# Designing a minibinder against an Imm10 family immunity protein

The binder covered a patch of β-strands and adjoining loops on its target, an Imm10 family immunity protein from Rhodobacterales. On this surface, tyrosines, a methionine and small residues lay among polar and acidic side chains.

Target sequence: MHPKKFKHASASKEADYEMVAFGEASDGSTDYLLLQLAYEFDDQDRVAGMDGIYLEINDQAHGAYKVVHRIDVFLNAVIVHFSPHQLELTDDLNPFGISFENVDCLSSDVCEMLAGMARRAGIDFENKPTEY

Starting binder, 74 residues: SSKYDSPEELLKALESLADKAKIFEASEEVKEEILEDAEEIYDEAMEELEEAGESEEAKEVFEDILEEVKELAS

Modelled complex:
């Protein structure tokens, strides 16, 4: 077993970016993963290397931009392939696997936002019609 | 010792705490933890901005986000 069991998944549109969030607990008290992608990039974003998907895992002090390379979606799981060293994480945390006992948590809104983020960022994306 | 190396990291971390407060069905205990972390980040940011001689406008950005966190965690 590699994916961790999570209970929360949400997709939201904020003022300047869209966001997909996964949480081990619904109240956000333990493990979580955030993905964000701005609606637009200006020249400052491009110079600063902020013109891509932002990834944060468990620690608001250690997020990174443009480190996500692939997202795989199953009926009951999401697998995020990323570069762990830029978040100061070890290789054994990549890929980050998330599973849901309640498949309804992985809603169409979440899956559609993930697909849209991947397309806009130019990363690999697969939506597989099977359980993980 | 500080987990943050720059005002930009402090700003993103404070924004992230506001995001977490919006997204999750936070219990009172989790709200208290978010607020405590946010106040620590804010205090460190004020020290760093003061040491760097940054403008009051830079300090106001952090203040606005901290107030948002306080509202979300209340």
């Amino acid at each position: 077993m590699h994916p961790k069991k999570f209970k929360h998944a949400s997709a939201s549109k904020e003022a300047d970016y869209e966001m997909v969030a996964f949480g081990e607990a619904s109240d956000g008290s333990t493990d979580y993963l955030l993905l964000q992608l701005a609606y637009e990039f200006d020249d400052q974003d491009r110079v600063a290397g902020m013109d891509g998907i932002y990834l944060e895992i468990n620690d608001q002090a250690h997020g990174a931009y443009k480190v996500v390379h692939r997202i795989d979606v199953f009926l009951n799981a999401v697998i995020v392939h990323f570069s762990p060293h830029q978040l100061e994480l070890t290789d054994d945390l990549n890929p980050f696997g998330i599973s849901f006992e309640n498949v309804d948590c992985l809603s169409s809104d979440v899956c559609e936002m993930l697909a849209g983020m991947a397309r806009r960022a130019g990363i690999d994306f697969e939506n597989k019609p099977t359980e993980y | 010792s500080s987990k943050y190396d720059s005002p930009e990291e402090l700003l993103k971390a404070l924004e992230s705490l506001a995001d977490k407060a919006k997204i999750f069905e936070a219990s009172e205990e989790v709200k208290e933890e978010i607020l405590e972390d946010a106040e620590e980040i804010y205090d460190e940011a004020m020290e760093e901005l003061e040491e760097a001689g940054e403008s009051e406008e830079a300090k106001e950005v952090f203040e606005d986000i901290l107030e948002e966190v306080k509202e979300l965690a209340s």

All structures and binding outcomes described here came from computation, and none was measured. Each variant was compared with the template, meaning the best design up to that point. Substitutions always refer to the binder.

At the start, the binder's first helix lay across the target's strands, and the loop after it reached the target loop around S26. The binder's N-terminal loop rested on target A61.

## F24L + S27D

F24L + S27D was predicted to weaken binding greatly, and the model could no longer place the binder with confidence. Binder F24, in the loop after the first helix, had packed against target H8, G23, S26, D27, G28 and Y32. Leucine lacks the broad, flat ring that can lie against glycine backbone and aromatic neighbours. Binder S27 had only grazed target D27, but an aspartate there could repel it. Either substitution might have been responsible, and the template was kept.

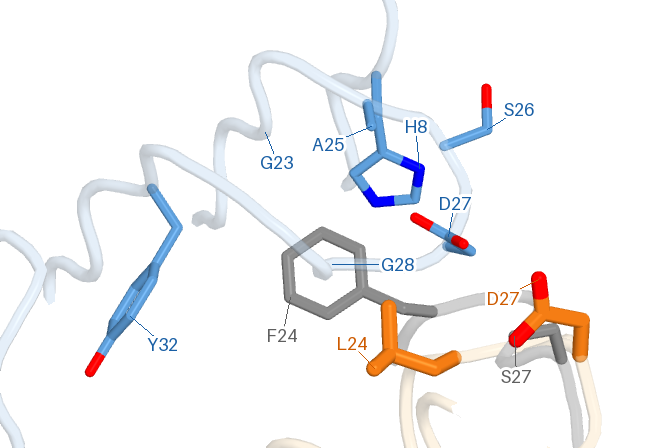
F24L + S27D laid onto the template's pose near target H8, G23, D27 and Y32, with old side chains gray, new ones orange and target residues blue. In every panel, a dashed line is a polar contact in that particular model; the discussion ignores those that don't recur across predictions.

## Y4F + E39I

This variant scored below the template and was dropped. In the binder's N-terminal loop, F4 packed on target A61 as Y4 had, although it lacked the hydroxyl. Position 39, in the second helix, had no lasting contact with the target in either form. Elsewhere, binder K20 lost its hydrogen bonds to target Y32 and Q60, though that need not have caused the decline. The effects of the two substitutions could not be separated.

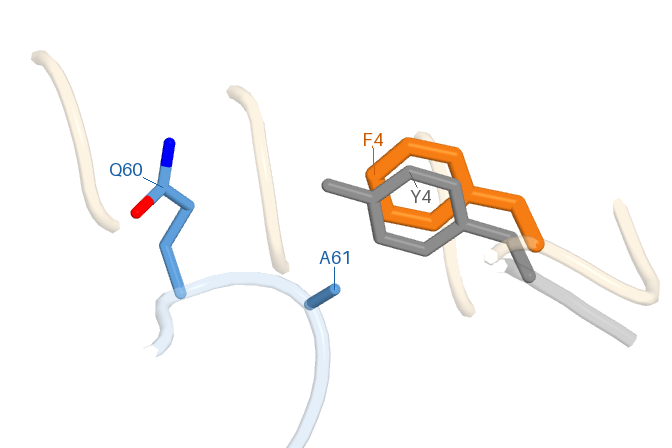
Y4F beside target Q60 and A61.

## F24Y

By the model, F24Y made the binder far less likely to bind. No reliable pose replaced the one in which binder F24 sat between target H8, G23 and Y32. Tyrosine adds only a hydroxyl, so the site probably lacked either room or a hydrogen-bond partner for that group. Phenylalanine stayed.

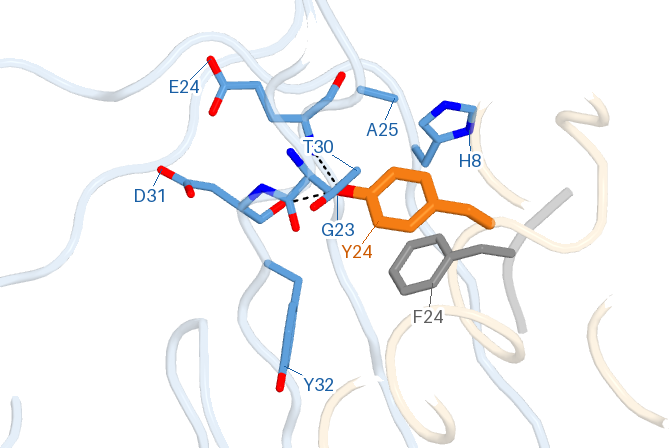
F24Y among target H8, G23, A25 and Y32.

## V30K

V30K was expected to reduce affinity sharply and was not kept. Binder V30, in the second helix, had packed on target S29, whereas the lysine variant had no dependable binding position. A positive charge might seem suited to a loop carrying target D27, but the long, charged side chain may have disrupted close packing at this edge of the interface.

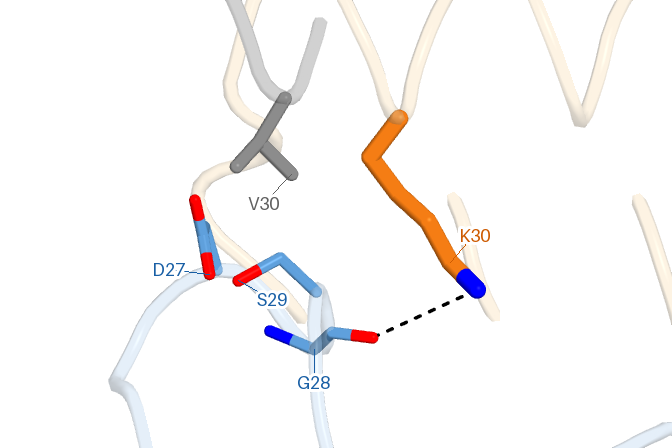
V30K next to target D27, G28 and S29.

## S16E + V30A

Together, S16E + V30A scored far below the template, leaving the binder's placement uncertain. Binder S16, in the first helix, had formed a hydrogen bond with target E56. Glutamate would replace a small donor with a larger acid facing another acid. Alanine at binder position 30 would also offer less surface to target S29. Both explanations were plausible, and neither substitution was retained.

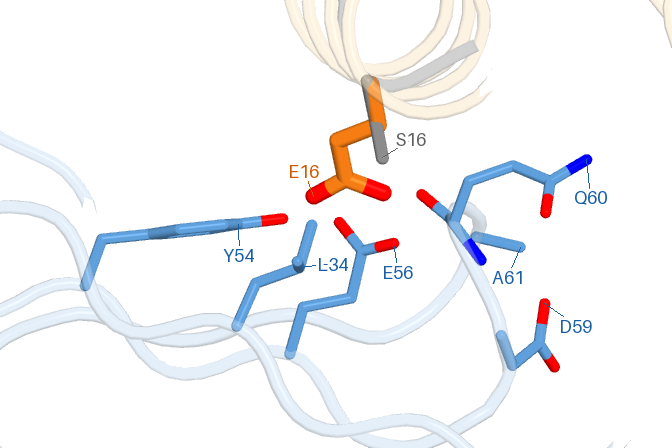
S16E laid onto the template's pose near target Y54, E56 and Q60.

## L17F + D37Y

A large loss of affinity was predicted for L17F + D37Y, which yielded no trustworthy complex. Binder L17, in the first helix, had packed on target Q60, and binder D37, in the second, had brushed the same residue. Two aromatic rings may have crowded this spot, although either alone might have done the damage. The template stood.

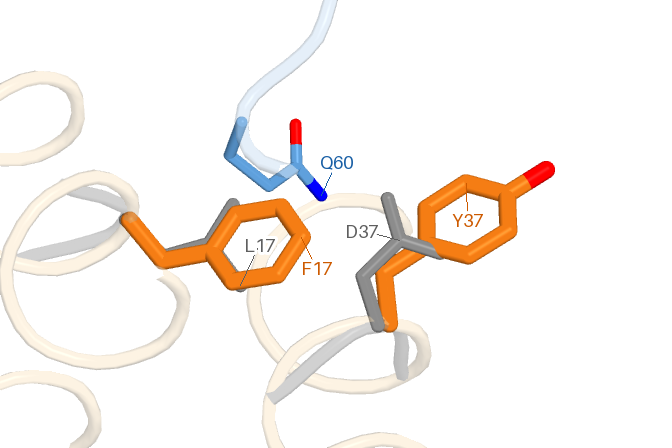
L17F + D37Y laid onto the template's pose around target Q60.

## D5K

D5K was expected to enhance affinity. Binder D5, in the N-terminal loop, had made no persistent contact, while K5 just reached target E88. So faint a contact suggested a charge effect more than a packing one, with an acid exchanged for a base near an acidic part of the target. This variant became the template.

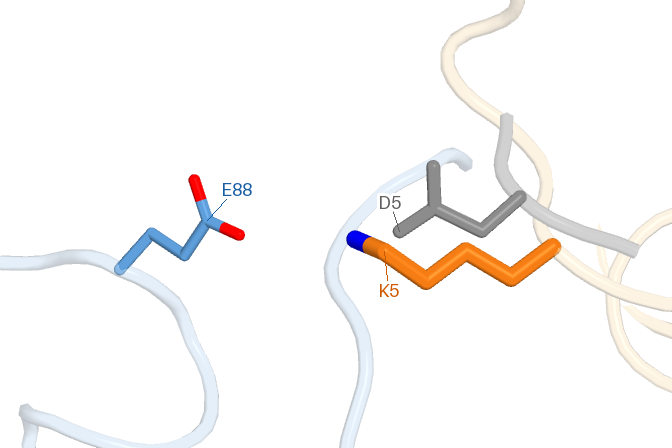
D5K near target E88.

## L17I

L17I was predicted to weaken binding severely. Binder L17 had rested on target Q60, but with isoleucine the model found no convincing arrangement. The two side chains are equal in size, yet isoleucine branches closer to the backbone and suits a helix somewhat less well. Shape therefore seemed to matter beyond hydrophobicity, and leucine remained.

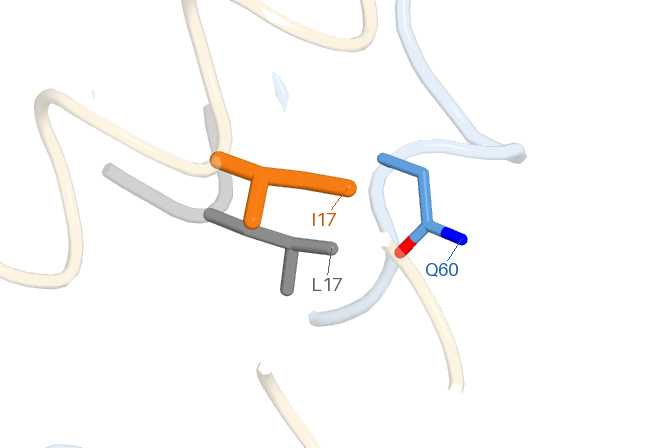
L17I beside target Q60.

## A26P

With A26P, the binder was more likely to bind, by the model. Both alanine and proline made only glancing contact with target D27, and the differences appeared nearby. Binder I23 exchanged its packing on target H8 for a backbone hydrogen bond to that residue, and began packing on target S10. Binder K22 came to rest on target M19, and binder D19 no longer lay close to the like charge of target E14.

Proline restricts the backbone, so it may have held the loop in a shape that seated the end of the first helix better. P26 joined K5 in the template.

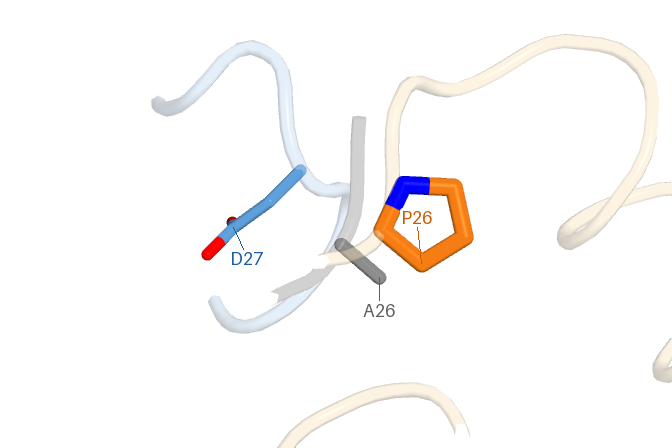
A26P near target D27.

## F24Y on the K5, P26 template

Tried on the updated template, F24Y was expected to reduce affinity drastically. Binder F24 now packed on target A21 and F22 as well as its earlier partners, and tyrosine again left the pose unresolved. The repeat supported the inference that this snug site could not accommodate a hydroxyl. F24 was retained.

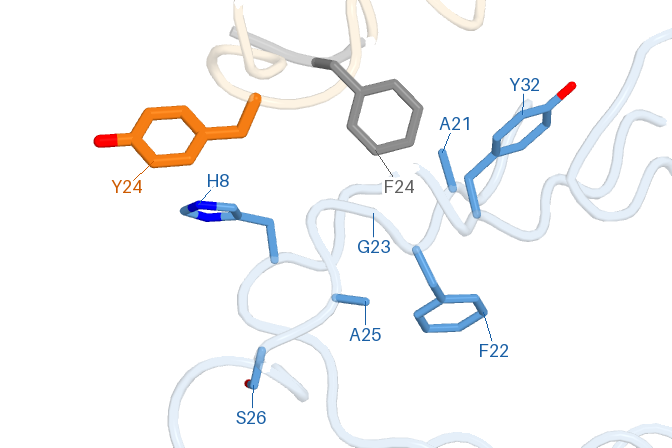
F24Y among target H8, A21, F22, G23 and Y32.

## S1N + S27T

S1N + S27T scored above the template. Binder position 1 formed no stable contact before or after, and T27 skimmed target D27 much as serine had. The contacts did not explain the gain, and neither substitution could be credited alone. Both were carried forward.

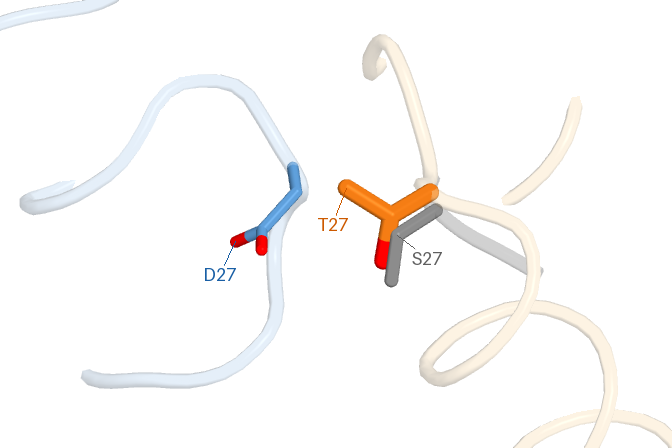
S27T near target D27.

## E60Q

E60Q left predicted affinity about unchanged. Binder position 60, in the third helix, made no sustained contact as either glutamate or glutamine. Removing a negative charge away from the interface apparently offered little, and the template kept E60.

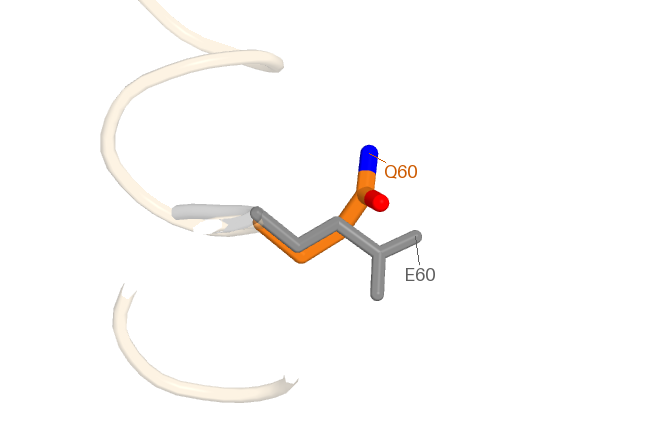
E60Q, with no target residue close enough to be drawn.

## K20E

The model rated K20E far less likely to bind and could not settle on a pose. Binder K20, in the first helix, had packed on target Y32 and formed hydrogen bonds with target Y32 and Q60. Glutamate offers a shorter aliphatic stretch to lay against the ring, cannot donate those bonds, and would bring negative charge near target E56. Any of these could have contributed, and lysine stayed.

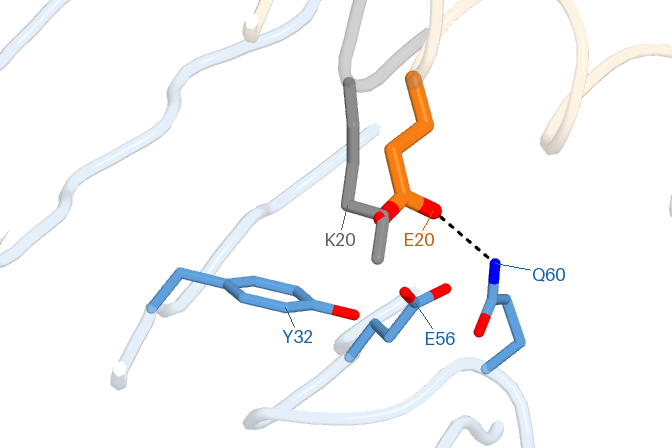
K20E near target Y32, E56 and Q60.

## K12E

Binding was predicted to weaken with K12E. Binder K12, in the first helix, had formed a hydrogen bond with target Q36 and packed on target Y54. E12 did neither and made only marginal contact with target Y65. Lysine's long chain and terminal donor probably suited this pairing of aromatic and amide, so it was kept.

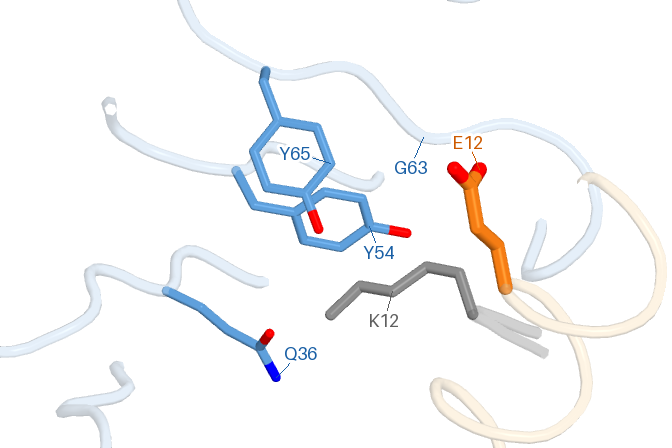
K12E near target Q36, Y54 and Y65.

## L17A

L17A fell far below the template in score and was discarded. Alanine did not maintain the packing of binder L17 on target Q60. Binder K5 also lost a salt bridge it had by then formed with target E88, and binder I23 left target A11, although binder V30 regained contact with target S29. These scattered changes suggested that the binder had shifted. Taken with L17I, the result implied that position 17 needed both the reach and the shape of leucine.

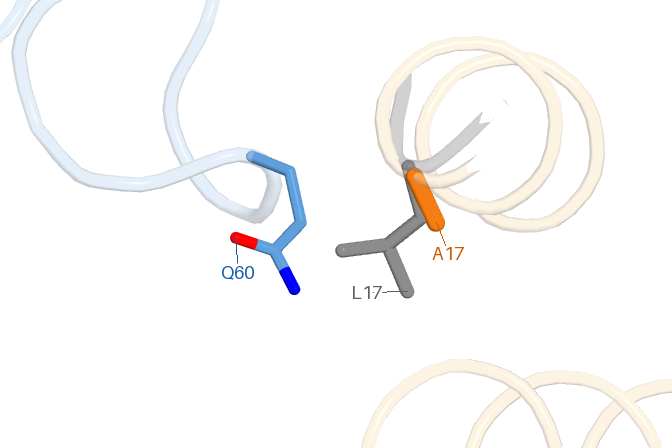
L17A beside target Q60.

## P7I + E15Q + A21L

The combination P7I + E15Q + A21L was predicted to strengthen binding. All three positions lay in the binder's first helix, and none touched the target consistently before or after. Binder Y4 gained a hydrogen bond to target Q60, while binder K20 lost its hydrogen bonds to target Y32 and Q60, which were evidently dispensable here. Altered packing within the binder or the removal of a negative charge may have helped, but no single substitution was isolated. All three entered the template.

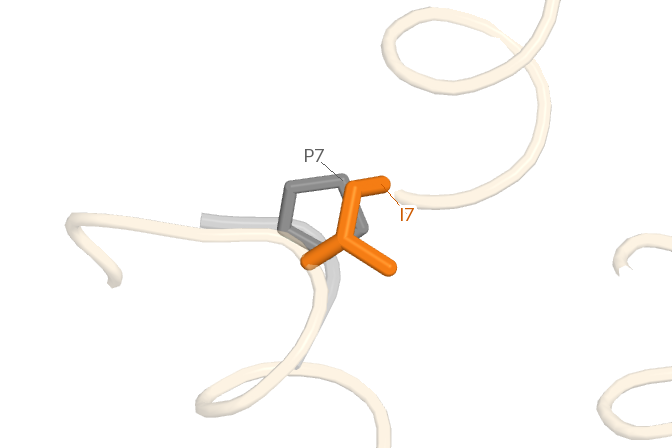
P7I, with no target residue near enough to be shown.

## D19E + K20H

D19E + K20H was expected to reduce affinity substantially. In the binder's first helix, E19 kept the packing of D19 on target Y17 and M19 and its hydrogen bond to target Q36, but lost the one to target Y17. Binder H20 still packed on target Y32.

Elsewhere, binder S16 began packing on target Q60, while binder Y4 lost its hydrogen bond to that residue and binder A13 its packing there. Binder K22 also left target M19. The longer acid or the shorter, mostly uncharged histidine may have displaced the helix. Neither was adopted.

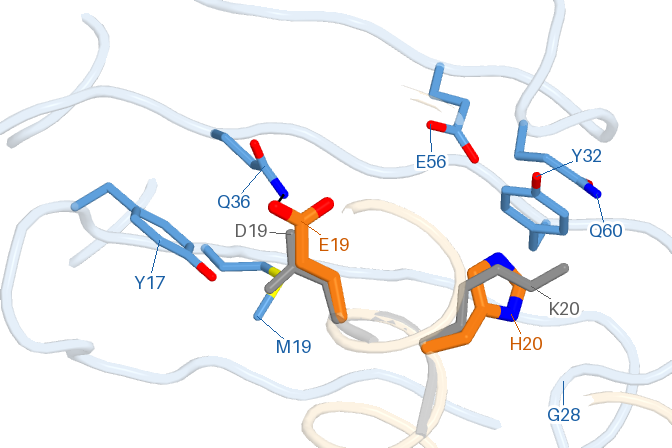
D19E + K20H near target Y17, M19, Y32, Q36 and Q60.

## The final design

The best design was the template carrying S1N + D5K + P7I + E15Q + A21L + A26P + S27T. It scored far above the starting binder, and its interface was modelled with confidence. Every retained substitution lay at a position that had originally made little or no contact with the target.

Final binder: NSKYKSIEELLKALQSLADKLKIFEPTEEVKEEILEDAEEIYDEAMEELEEAGESEEAKEVFEDILEEVKELAS

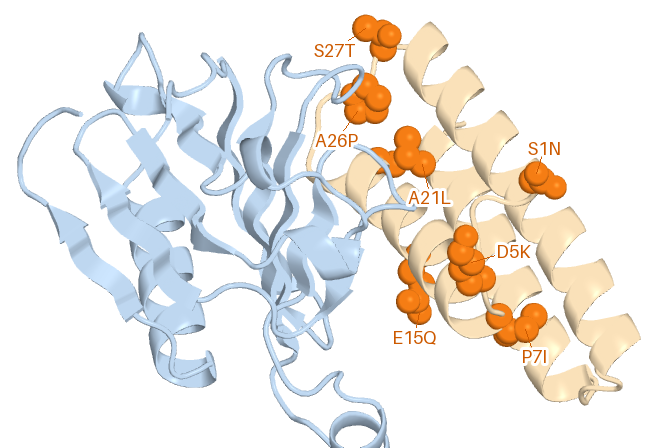
The whole final complex, with the target pale blue, the binder pale orange and side chains that differ from the start as orange spheres.

## What this target wants from a binder

The predictions favored a first helix laid across the target's strands, followed by a loop carrying phenylalanine at binder position 24 against target H8, G23 and Y32. They also favored leucine at 17 against target Q60, lysine at 12 for target Q36 and Y54, and lysine at 20 along target Y32. Valine suited position 30, beside the target loop containing D27.

Binder S16, a small donor to target E56, and D19, bonded to target Y17 and Q36, looked worth keeping, although each was changed only alongside another substitution. The same held for Y4 at target Q60 and A61. Binder I23 packed broadly on the strands, K22 paired with target E14, K3 paired with target D59, A13 rested on target Q60, and E25 bonded backbone to backbone with target S26, but none of these was varied.

At the margins, the model favored lysine at binder position 5 and proline at 26. It disfavored tyrosine at 24, isoleucine or alanine at 17, lysine at 30, and glutamate at 12 or 20. Overall, the predictions favored preserving the central side chains and adjusting charge and backbone shape around them.